Changing a nanobody against a bacterial sugar epimerase

A tryptophan on a beta strand was the most distinctive residue of this site, which also included a tyrosine, a glutamine and a loop carrying two aspartates. The target was a bacterial dTDP-4-dehydrorhamnose 3,5-epimerase, and the binder was a nanobody with three variable loops, CDR1 to CDR3.

Target sequence: MKYTETPIEGAVIIELEKHEDARGFFARGFCKKEFEEHGLEHEIVQCNFSKSVKKGTLRGMHYQSPPHAEVKMVRCLNGAIYDVIVDIRKDSPTYKQWFGVKLTDKDYKMLYIPKGLAHGFQTLEENSVIFYMVTENYNQQSERGVRWNDPAFDIDWPLSVTEISEKDQAFTDYYE

Starting nanobody: EVQLVESGGGLVQAGGSLRLSCVASGITLNTNYNAWYRQPPGNERDWVATIQKDKPNYADSVKGRFTVSRDNAKNTLYLQMNSLEPEDTATYYCWDNRNMIWGQGTLVTVSS

Computed backbone of the complex, before any changes:
């Protein structure tokens, strides 16, 4: 797999190395050994699917607080999403910065999201499906959020929001 | 219409310098997220530099050699590239995050 740094400290784009023939391609989608060689966390404990029917559906911004902080690895399996991370690690060189990347069912790019980042996405196509792997089980007591339109981050979302949960709209303003 | 036009590329000897410009029309570059990427021959685009709310950040391979800046009055993003190496040979693109568009690119070739 090809590993490329992003503008956010410790966040990595992971791309397939395709082995192609007349039938299509084969590519490794996850490899513990390669992750170890790149200094990436690889103890996956949960994998989740998320399907959104409407184009412009927004989910986020979510994270789990210590001691249940998670690494998240996100890939689009159907359609397309704009995947966004916000660095809320106060000691980070990229604190309060955000990064967005288009993930599609054509490229199968994966965004590796280190602990301490808030994550969300907006669908760019109807019936978009993401698959993501996490290094920590869901823990309701640790669940936290940052609002998608919080002026502290001023995230540039590509579309008007067509669907969003009440929970995701209700996060309070971010305090430092 | 929204358009990004890069310029300032060319052939340069190793150790030399170039300054790239990206002029935007149809958008404002003031406090928005702006970035430089590069595509080496036969490879995918790699991130080079970002400026977000006037805070720059750089890929490890270019830190200390490249500087990103923005002139809001001219609606222009700049990349000053110093101490160029053959590995810096690529087509350089500016990226506008709000409209999710790329410029057409400017080729930089660094010879030994």
């Amino acid at each position: 797999m090809k590993y490329t740094e992003t503008p956010i400290e410790g966040a990595v784009i992971i791309e397939l190395e395709k082995h192609e023939d007349a039938r299509g391609f084969f590519a490794r989608g996850f490899c513990k050994k390669e992750f170890e060689e790149h200094g990436l966390e690889h103890e996956i404990v949960q994998c989740n699917f998320s399907k959104s029917v409407k184009k412009g559906t927004l989910r986020g911004m979510h994270y789990q607080s210590p001691p249940h902080a998670e690494v998240k690895m996100v890939r689009c399996l159907n359609g397309a999403i704009y995947d966004v991370i916000v660095d809320i690690r106060k000691d980070s060189p990229t604190y309060k910065q955000w990064f967005g990347v288009k993930l599609t069912d054509k490229d199968y790019k994966m965004l590796y999201i280190p602990k301490g980042l808030a994550h969300g996405f907006q669908t760019l196509e109807e019936n978009s499906v993401i698959f993501y792997m996490v290094t920590e089980n869901y823990n309701q007591q640790s669940e936290r959020g940052v609002r998608w339109n919080d002026p502290a981050f001023d995230i540039d979302w590509p579309l008007s929001v067509t669907e969003i949960s009440e929970k995701d709209q209700a996060f309070t303003d971010y305090y430092e | 219409e929204v358009q990004l036009v890069e310029s300032g590329g060319g052939l340069v000897q190793a150790g030399g310098s170039l300054r790239l410009s990206c002029v935007a029309s149809g958008i404002t570059l003031n406090t928005n997220y702006n970035a430089w990427y590069r595509q080496p021959p036969g490879n995918e685009r790699d991130w080079v530099a970002t400026i977000q709310k006037d805070k720059p950040n750089y890929a490890d391979s270019v830190k200390g050699r490249f500087t990103v800046s923005r002139d809001n009055a001219k609606n222009t993003l700049y990349l000053q590239m110093n101490s160029l190496e053959p590995e810096d040979t690529a087509t350089y693109y500016c990226w506008d995050n709000r409209n999710m568009i790329w410029g057409q690119g400017t080729l930089v070739t660094v010879s030994s």

Every structure and outcome here was computed, with no binding measurements behind it. A script chose the changes and applied them to the best design so far. Residues are numbered sequentially along each chain, not by an antibody scheme.

Step 1. Tyr33→Leu/Lys55→Arg changed the nanobody's CDR1 and CDR2. The starting design had no reliable placement on the target, so neither old residue had assignable contacts. Predicted binding was essentially unchanged. Trading a ring for a branched side chain and one positive charge for another left the placement uncertain, and the starting design was kept.

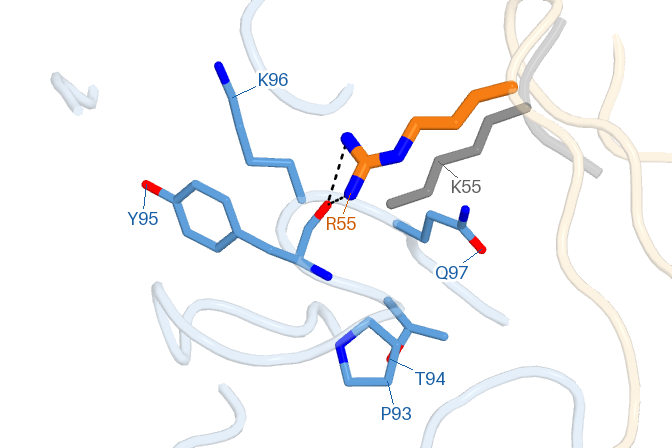
Lys55→Arg near target Thr94, Lys96 and Gln97, with the old side chain in gray, the new one in orange and target residues in blue. Each close-up shows one of several predicted models, with close polar atoms joined by dashes; a bond that most other predictions lack is treated as absent in the text.

Step 2. Tyr33→His/Lys55→Arg revisited the same positions, again with no contacts to go on. This variant underperformed the starting design in silico and was dropped. It had no dependable pose either, so contacts could not explain the decline.

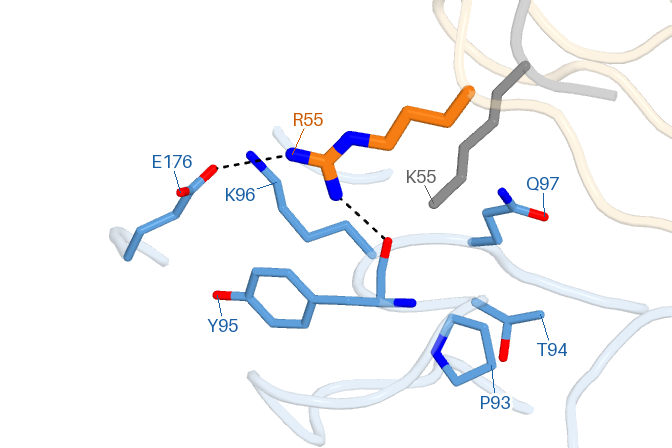
Lys55→Arg beside target Pro93 to Gln97 and Glu176.

Step 3. Lys55→Met replaced the still unplaced lysine with an uncharged side chain of similar length. Predicted binding improved, and this became the best design so far. The nanobody now adopted a well-defined pose, with Met55 against target Gln97. Methionine may have suited the spot because it could pack without bringing a positive charge near target Lys96, unlike lysine or arginine.

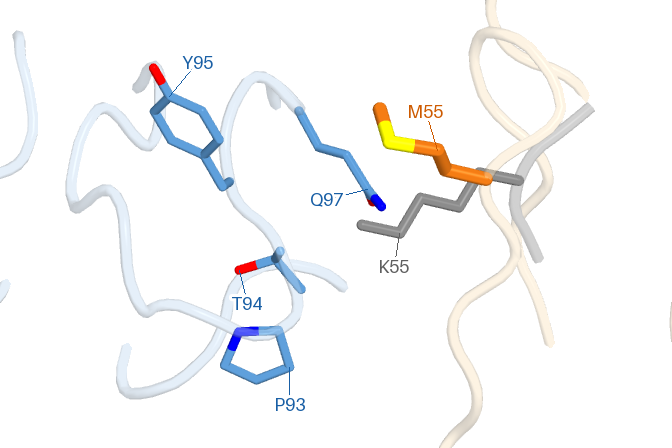
Lys55→Met with target Pro93, Thr94, Tyr95 and Gln97.

Step 4. Asn32→Asp/Arg98→Met altered two residues facing the target's aspartates. Asn32 had hydrogen-bonded to Asp156, while Arg98, in CDR3, had formed salt bridges with Asp154 and Asp156. The calculation strongly disfavored the pair, and the pose became uncertain. Adding a negative charge while removing a positive one probably suited this acidic patch poorly, though neither change was tested alone.

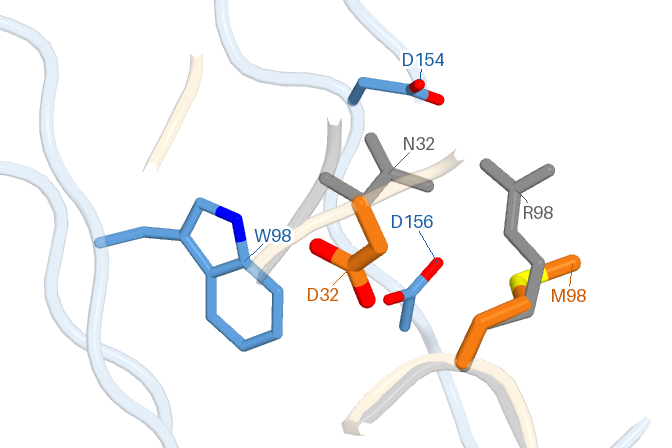
Asn32→Asp/Arg98→Met laid onto the earlier pose, near target Trp98, Asp154 and Asp156.

Step 5. Gln52→Tyr/Met100→Leu spanned CDR2 and CDR3. Gln52 had rested against target Gln97 and Trp98, hydrogen-bonding to the tryptophan's backbone and side chain, and Met100 had lain against target Tyr82 and Pro158. Predicted binding was sharply reduced, with no trustworthy pose remaining. A rigid tyrosine probably could not reproduce glutamine's hydrogen bonds, although the leucine may have contributed.

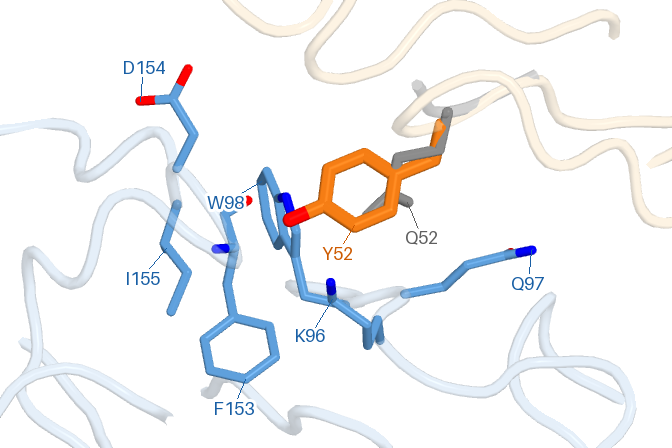
Gln52→Tyr superimposed on the earlier pose, among target Gln97, Trp98 and Phe153.

Step 6. Gln52→Leu/Asn97→Lys replaced the same glutamine along with a CDR3 asparagine that had only grazed target Tyr82, Trp98 and Asp156. The predicted effect was strongly negative, and the nanobody could no longer be placed reliably. Leucine had no polar group to offer target Trp98, and lysine may have been too long for the asparagine's space. Either could have caused the loss.

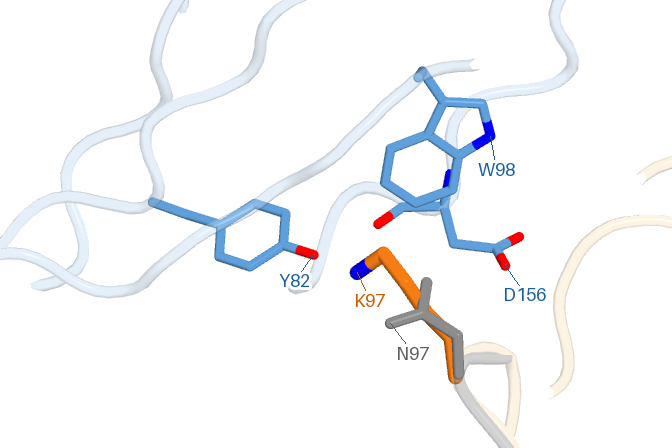
Asn97→Lys laid onto the earlier pose, beside target Tyr82, Trp98 and Asp156.

Step 7. Met55→Arg/Asn97→Phe exchanged the methionine touching target Gln97 and the asparagine brushing target Tyr82, Trp98 and Asp156. The variant underperformed by a wide margin in silico and had no clear pose. Restoring a positive charge at position 55 plausibly undid the gain of step 3, and the phenyl ring may have added crowding.

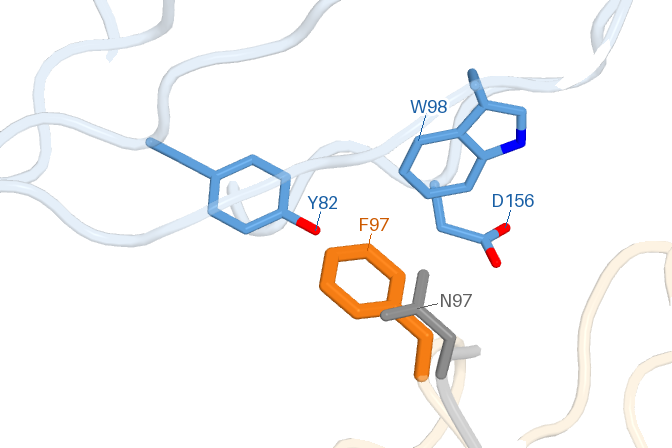
Asn97→Phe overlaid on the earlier pose, with target Tyr82, Trp98 and Asp156.

Step 8. Asn32→Arg/Lys53→Arg came next, still on the step 3 design. Asn32 had bonded to target Asp156, and Lys53 to the backbone of target Pro151 and Ala152. The pair was predicted to be neutral and was not kept. Arg32 formed salt bridges with both target aspartates, while Arg53 retained the backbone bonds and leaned on Asp154. These extra contacts brought no clear gain, perhaps because the binder's Arg98 already paired with both acids.

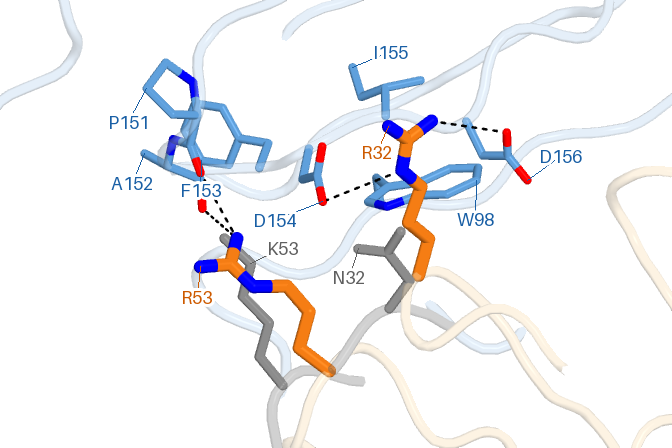
Asn32→Arg/Lys53→Arg alongside target Trp98 and the loop from Pro151 to Asp156.

Step 9. Asn97→Trp/Arg98→Gly enlarged one CDR3 residue and shrank its neighbor. The asparagine had made light contact around target Trp98, and the arginine had bridged to both target aspartates. Together the changes were predicted to be highly deleterious, leaving no settled pose. Every larger residue tried at position 97 had now accompanied a steep loss, which suggested limited room, though each had come with a second change.

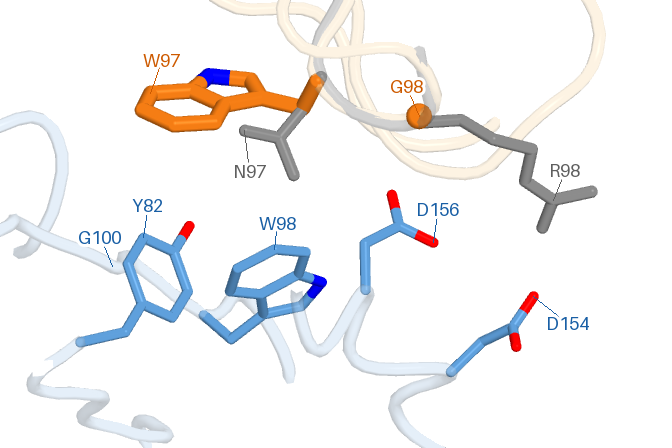
Asn97→Trp/Arg98→Gly laid onto the earlier pose, near target Tyr82, Trp98, Gly100 and Asp156.

Step 10. Asn57→Phe changed a CDR2 residue that had hydrogen-bonded to the backbone of target Pro7 and touched target Thr94. Predicted binding was greatly reduced, and the placement became unreliable. Phenylalanine's side chain could not make that hydrogen bond, and in this design the ring apparently found no packing to compensate.

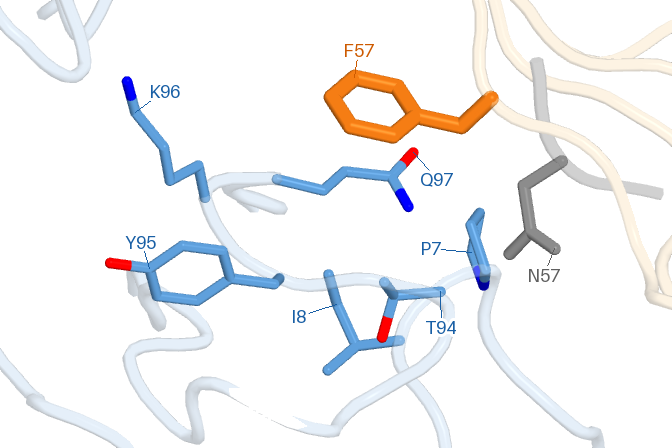
Asn57→Phe near target Pro7, Thr94 and Gln97.

Step 11. Asn32→Pro/Gln52→Glu replaced the hydrogen-bond partners of target Asp156 and Trp98, respectively. The calculation heavily disfavored the result and gave it no dependable pose. Glutamate kept glutamine's shape but could not donate a hydrogen bond to a backbone carbonyl, and it brought negative charge toward the acidic loop. That was one likely cause, and distortion of CDR1 by proline was another.

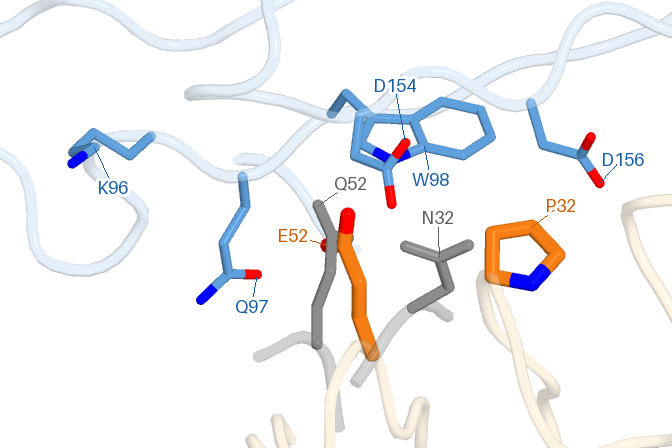
Asn32→Pro/Gln52→Glu with target Gln97, Trp98, Asp154 and Asp156.

Step 12. Tyr33→Gln/Asn57→Phe replaced a tyrosine that had lain against target Trp98 and Phe99, together with the asparagine contacting target Pro7 and Thr94. The pair outperformed the step 3 design in silico and became the best design so far. The pose shifted: Gln33 packed against target Trp98 and bonded to its backbone, while Phe57 settled on target Thr94 and Gln97. Binder Thr50 gained packing and a hydrogen bond with Gln97, and framework Glu44 formed a salt bridge with target Lys2. In exchange, binder Trp47 left target Glu5 and Thr6, and Gln52 stopped packing against Gln97. Only position 33 distinguished this variant from step 10, so glutamine made the difference, probably by permitting a pose that accommodated the phenyl ring.

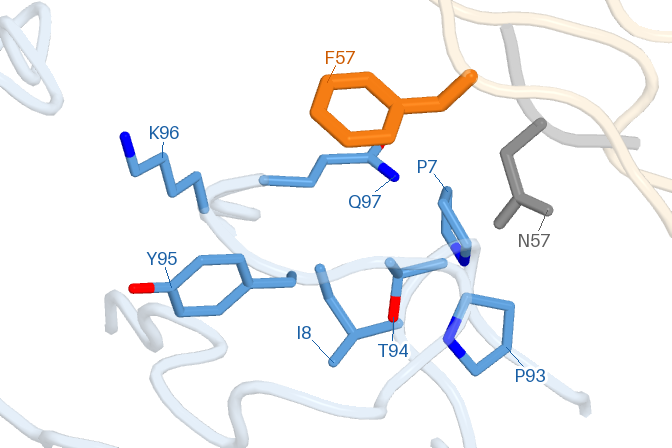
Asn57→Phe beside target Pro7, Ile8 and Pro93 to Gln97.

Step 13. Arg98→Lys kept the charge of a residue that, in the shifted pose, had packed against target Asp156 and formed a salt bridge with it. Predicted binding was about the same, so arginine stayed. Lys98 still touched Asp156 but lost the bridge, while binder Lys53 gained one with target Asp154 and Met55 met target Lys96. These gains may have offset the loss, or the original bridge may have been worth little.

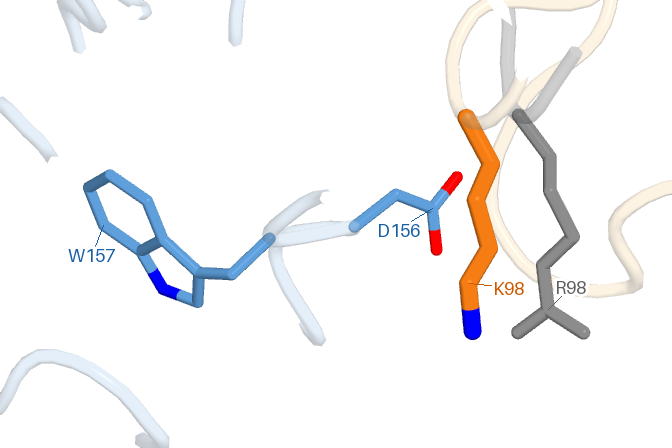
Arg98→Lys next to target Asp156 and Trp157.

Step 14. Asn32→Arg/Phe57→Asn changed the residue resting on target Asp156 and the ring covering target Thr94 and Gln97. The predicted effect was large and negative. Arg32 bridged to both target aspartates and Asn57 recovered its bond to the Pro7 backbone, but the pose moved and binder Thr50 lost its hold on target Gln97. Since Arg32 had been tolerated in step 8, removing the ring was the likelier cause.

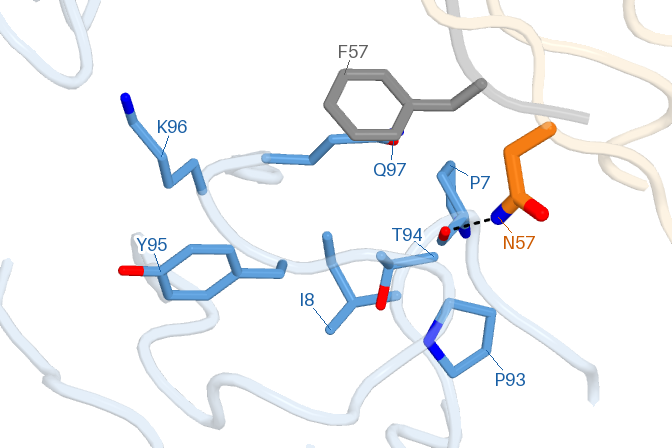
Phe57→Asn with target Pro7, Thr94 and Gln97.

Step 15. Phe57→Pro changed only the residue lying on target Thr94 and Gln97. It underperformed severely in silico. Pro57 touched target Pro7 instead, and in the shifted pose Thr50 lost target Gln97, Gln52 lost a bond to the backbone of target Lys96, and binder Glu44 approached the like charge of target Glu15. The phenyl ring thus appeared to hold the orientation on which other contacts depended.

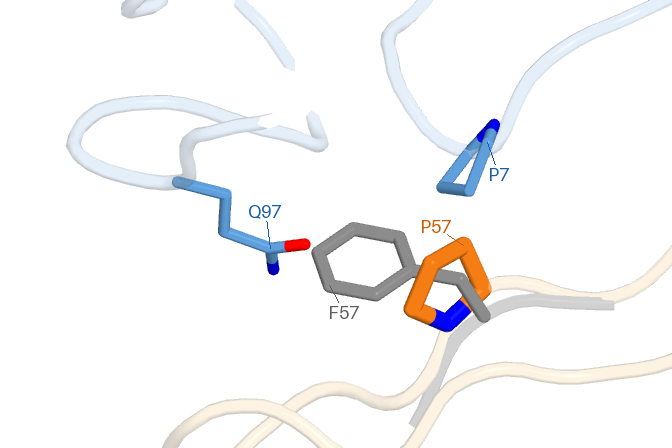
Phe57→Pro near target Pro7 and Gln97, with the old binder laid onto the new pose.

Step 16. Thr50→Gln lengthened the CDR2 residue that had packed against and hydrogen-bonded to target Gln97. The change was predicted to be strongly deleterious, and no reliable pose emerged. Glutamine could also form hydrogen bonds, so the trouble was probably its longer reach in a space that fitted threonine.

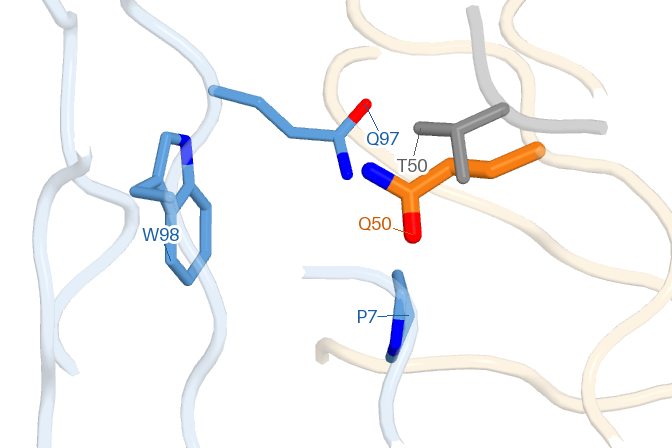
Thr50→Gln among target Pro7, Gln97 and Trp98.

Step 17. Gln33→Arg/Thr50→Val replaced the residues bonded to the target's Trp98 backbone and Gln97 side chain. Predicted binding was much reduced, and the pose was again uncertain. Valine matched threonine's shape but lacked its hydroxyl, while arginine brought length and charge to a close backbone contact. Either could have disrupted the hydrogen bonding along this strand.

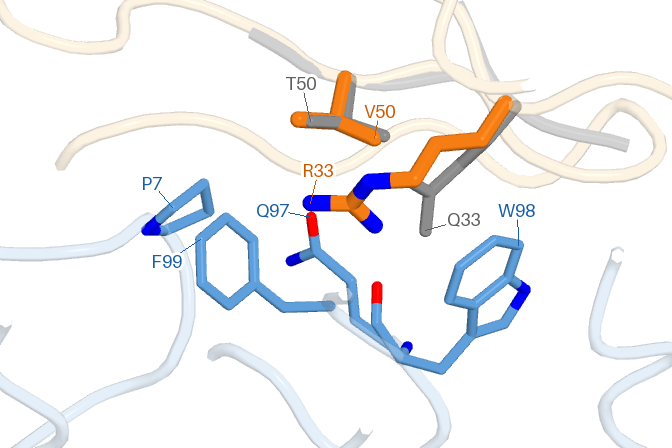
Gln33→Arg/Thr50→Val laid onto the earlier pose, with target Pro7, Gln97, Trp98 and Phe99.

Step 18. Asn32→Arg/Arg98→Gly changed two residues that had both touched target Asp156, the arginine also through a salt bridge. The calculation strongly favored the pair, and both changes were kept. Arg32 packed against Asp156 without a salt bridge, and Gly98 only skimmed target Tyr82, Trp98, Asp156 and Pro158. Elsewhere, Lys53 bridged to target Asp154, Met55 met target Lys96, and the backbone of binder Asn97 bonded to target Tyr82. Glycine may have let CDR3 settle closer while Arg32 kept positive charge near the acidic loop, but neither change was tested alone. The result also pointed to the tryptophan at position 97 as the likelier problem in step 9.

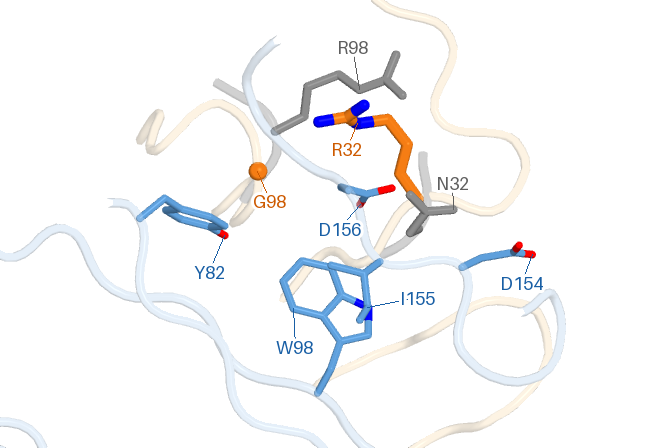
Asn32→Arg/Arg98→Gly with target Tyr82, Trp98, Asp154 and Asp156.

The step 18 design was the best overall, carrying Asn32→Arg/Tyr33→Gln/Lys55→Met/Asn57→Phe/Arg98→Gly. It far outperformed the starting nanobody in silico, and its interface was predicted with confidence.

Final nanobody: EVQLVESGGGLVQAGGSLRLSCVASGITLNTRQNAWYRQPPGNERDWVATIQKDMPFYADSVKGRFTVSRDNAKNTLYLQMNSLEPEDTATYYCWDNGNMIWGQGTLVTVSS

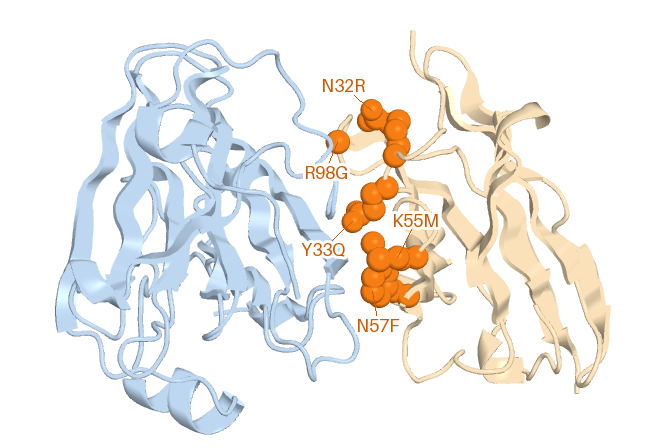
The whole final complex, with the target in pale blue, the binder in pale orange and the side chains that differ from the start as orange spheres.

The predictions favored a binder that met the strand around target Trp98 with neutral, hydrogen-bonding side chains. Binder Gln33 and Gln52 both packed against that tryptophan and bonded to its backbone, and the short Thr50 bonded to target Gln97. Beside them, the calculation preferred nonpolar packing, with Met55 on target Lys96 and Phe57 on target Thr94 and Gln97. The ring was favored alongside Gln33 and strongly disfavored alongside Tyr33, so those two positions were best judged together. Framework Glu44 and Trp47 added contacts with target Lys2 and Pro7.

Near target Asp154 and Asp156, the predictions favored positive residues at binder positions 32 and 53 combined with glycine at 98, and extra salt bridges did not by themselves ensure a gain. In CDR3, the compact Asn97 bonded to target Tyr82 and the backbone of target Gly100, while Met100 lay against target Tyr82 and Lys102.

The calculation disfavored lengthening Thr50 or removing Phe57 once it was seated, and preferred methionine to lysine at 55. It also disfavored variants that replaced Gln52, enlarged Asn97, put arginine at 33, or put aspartate or proline at 32, although those warnings rested on paired changes and were less certain.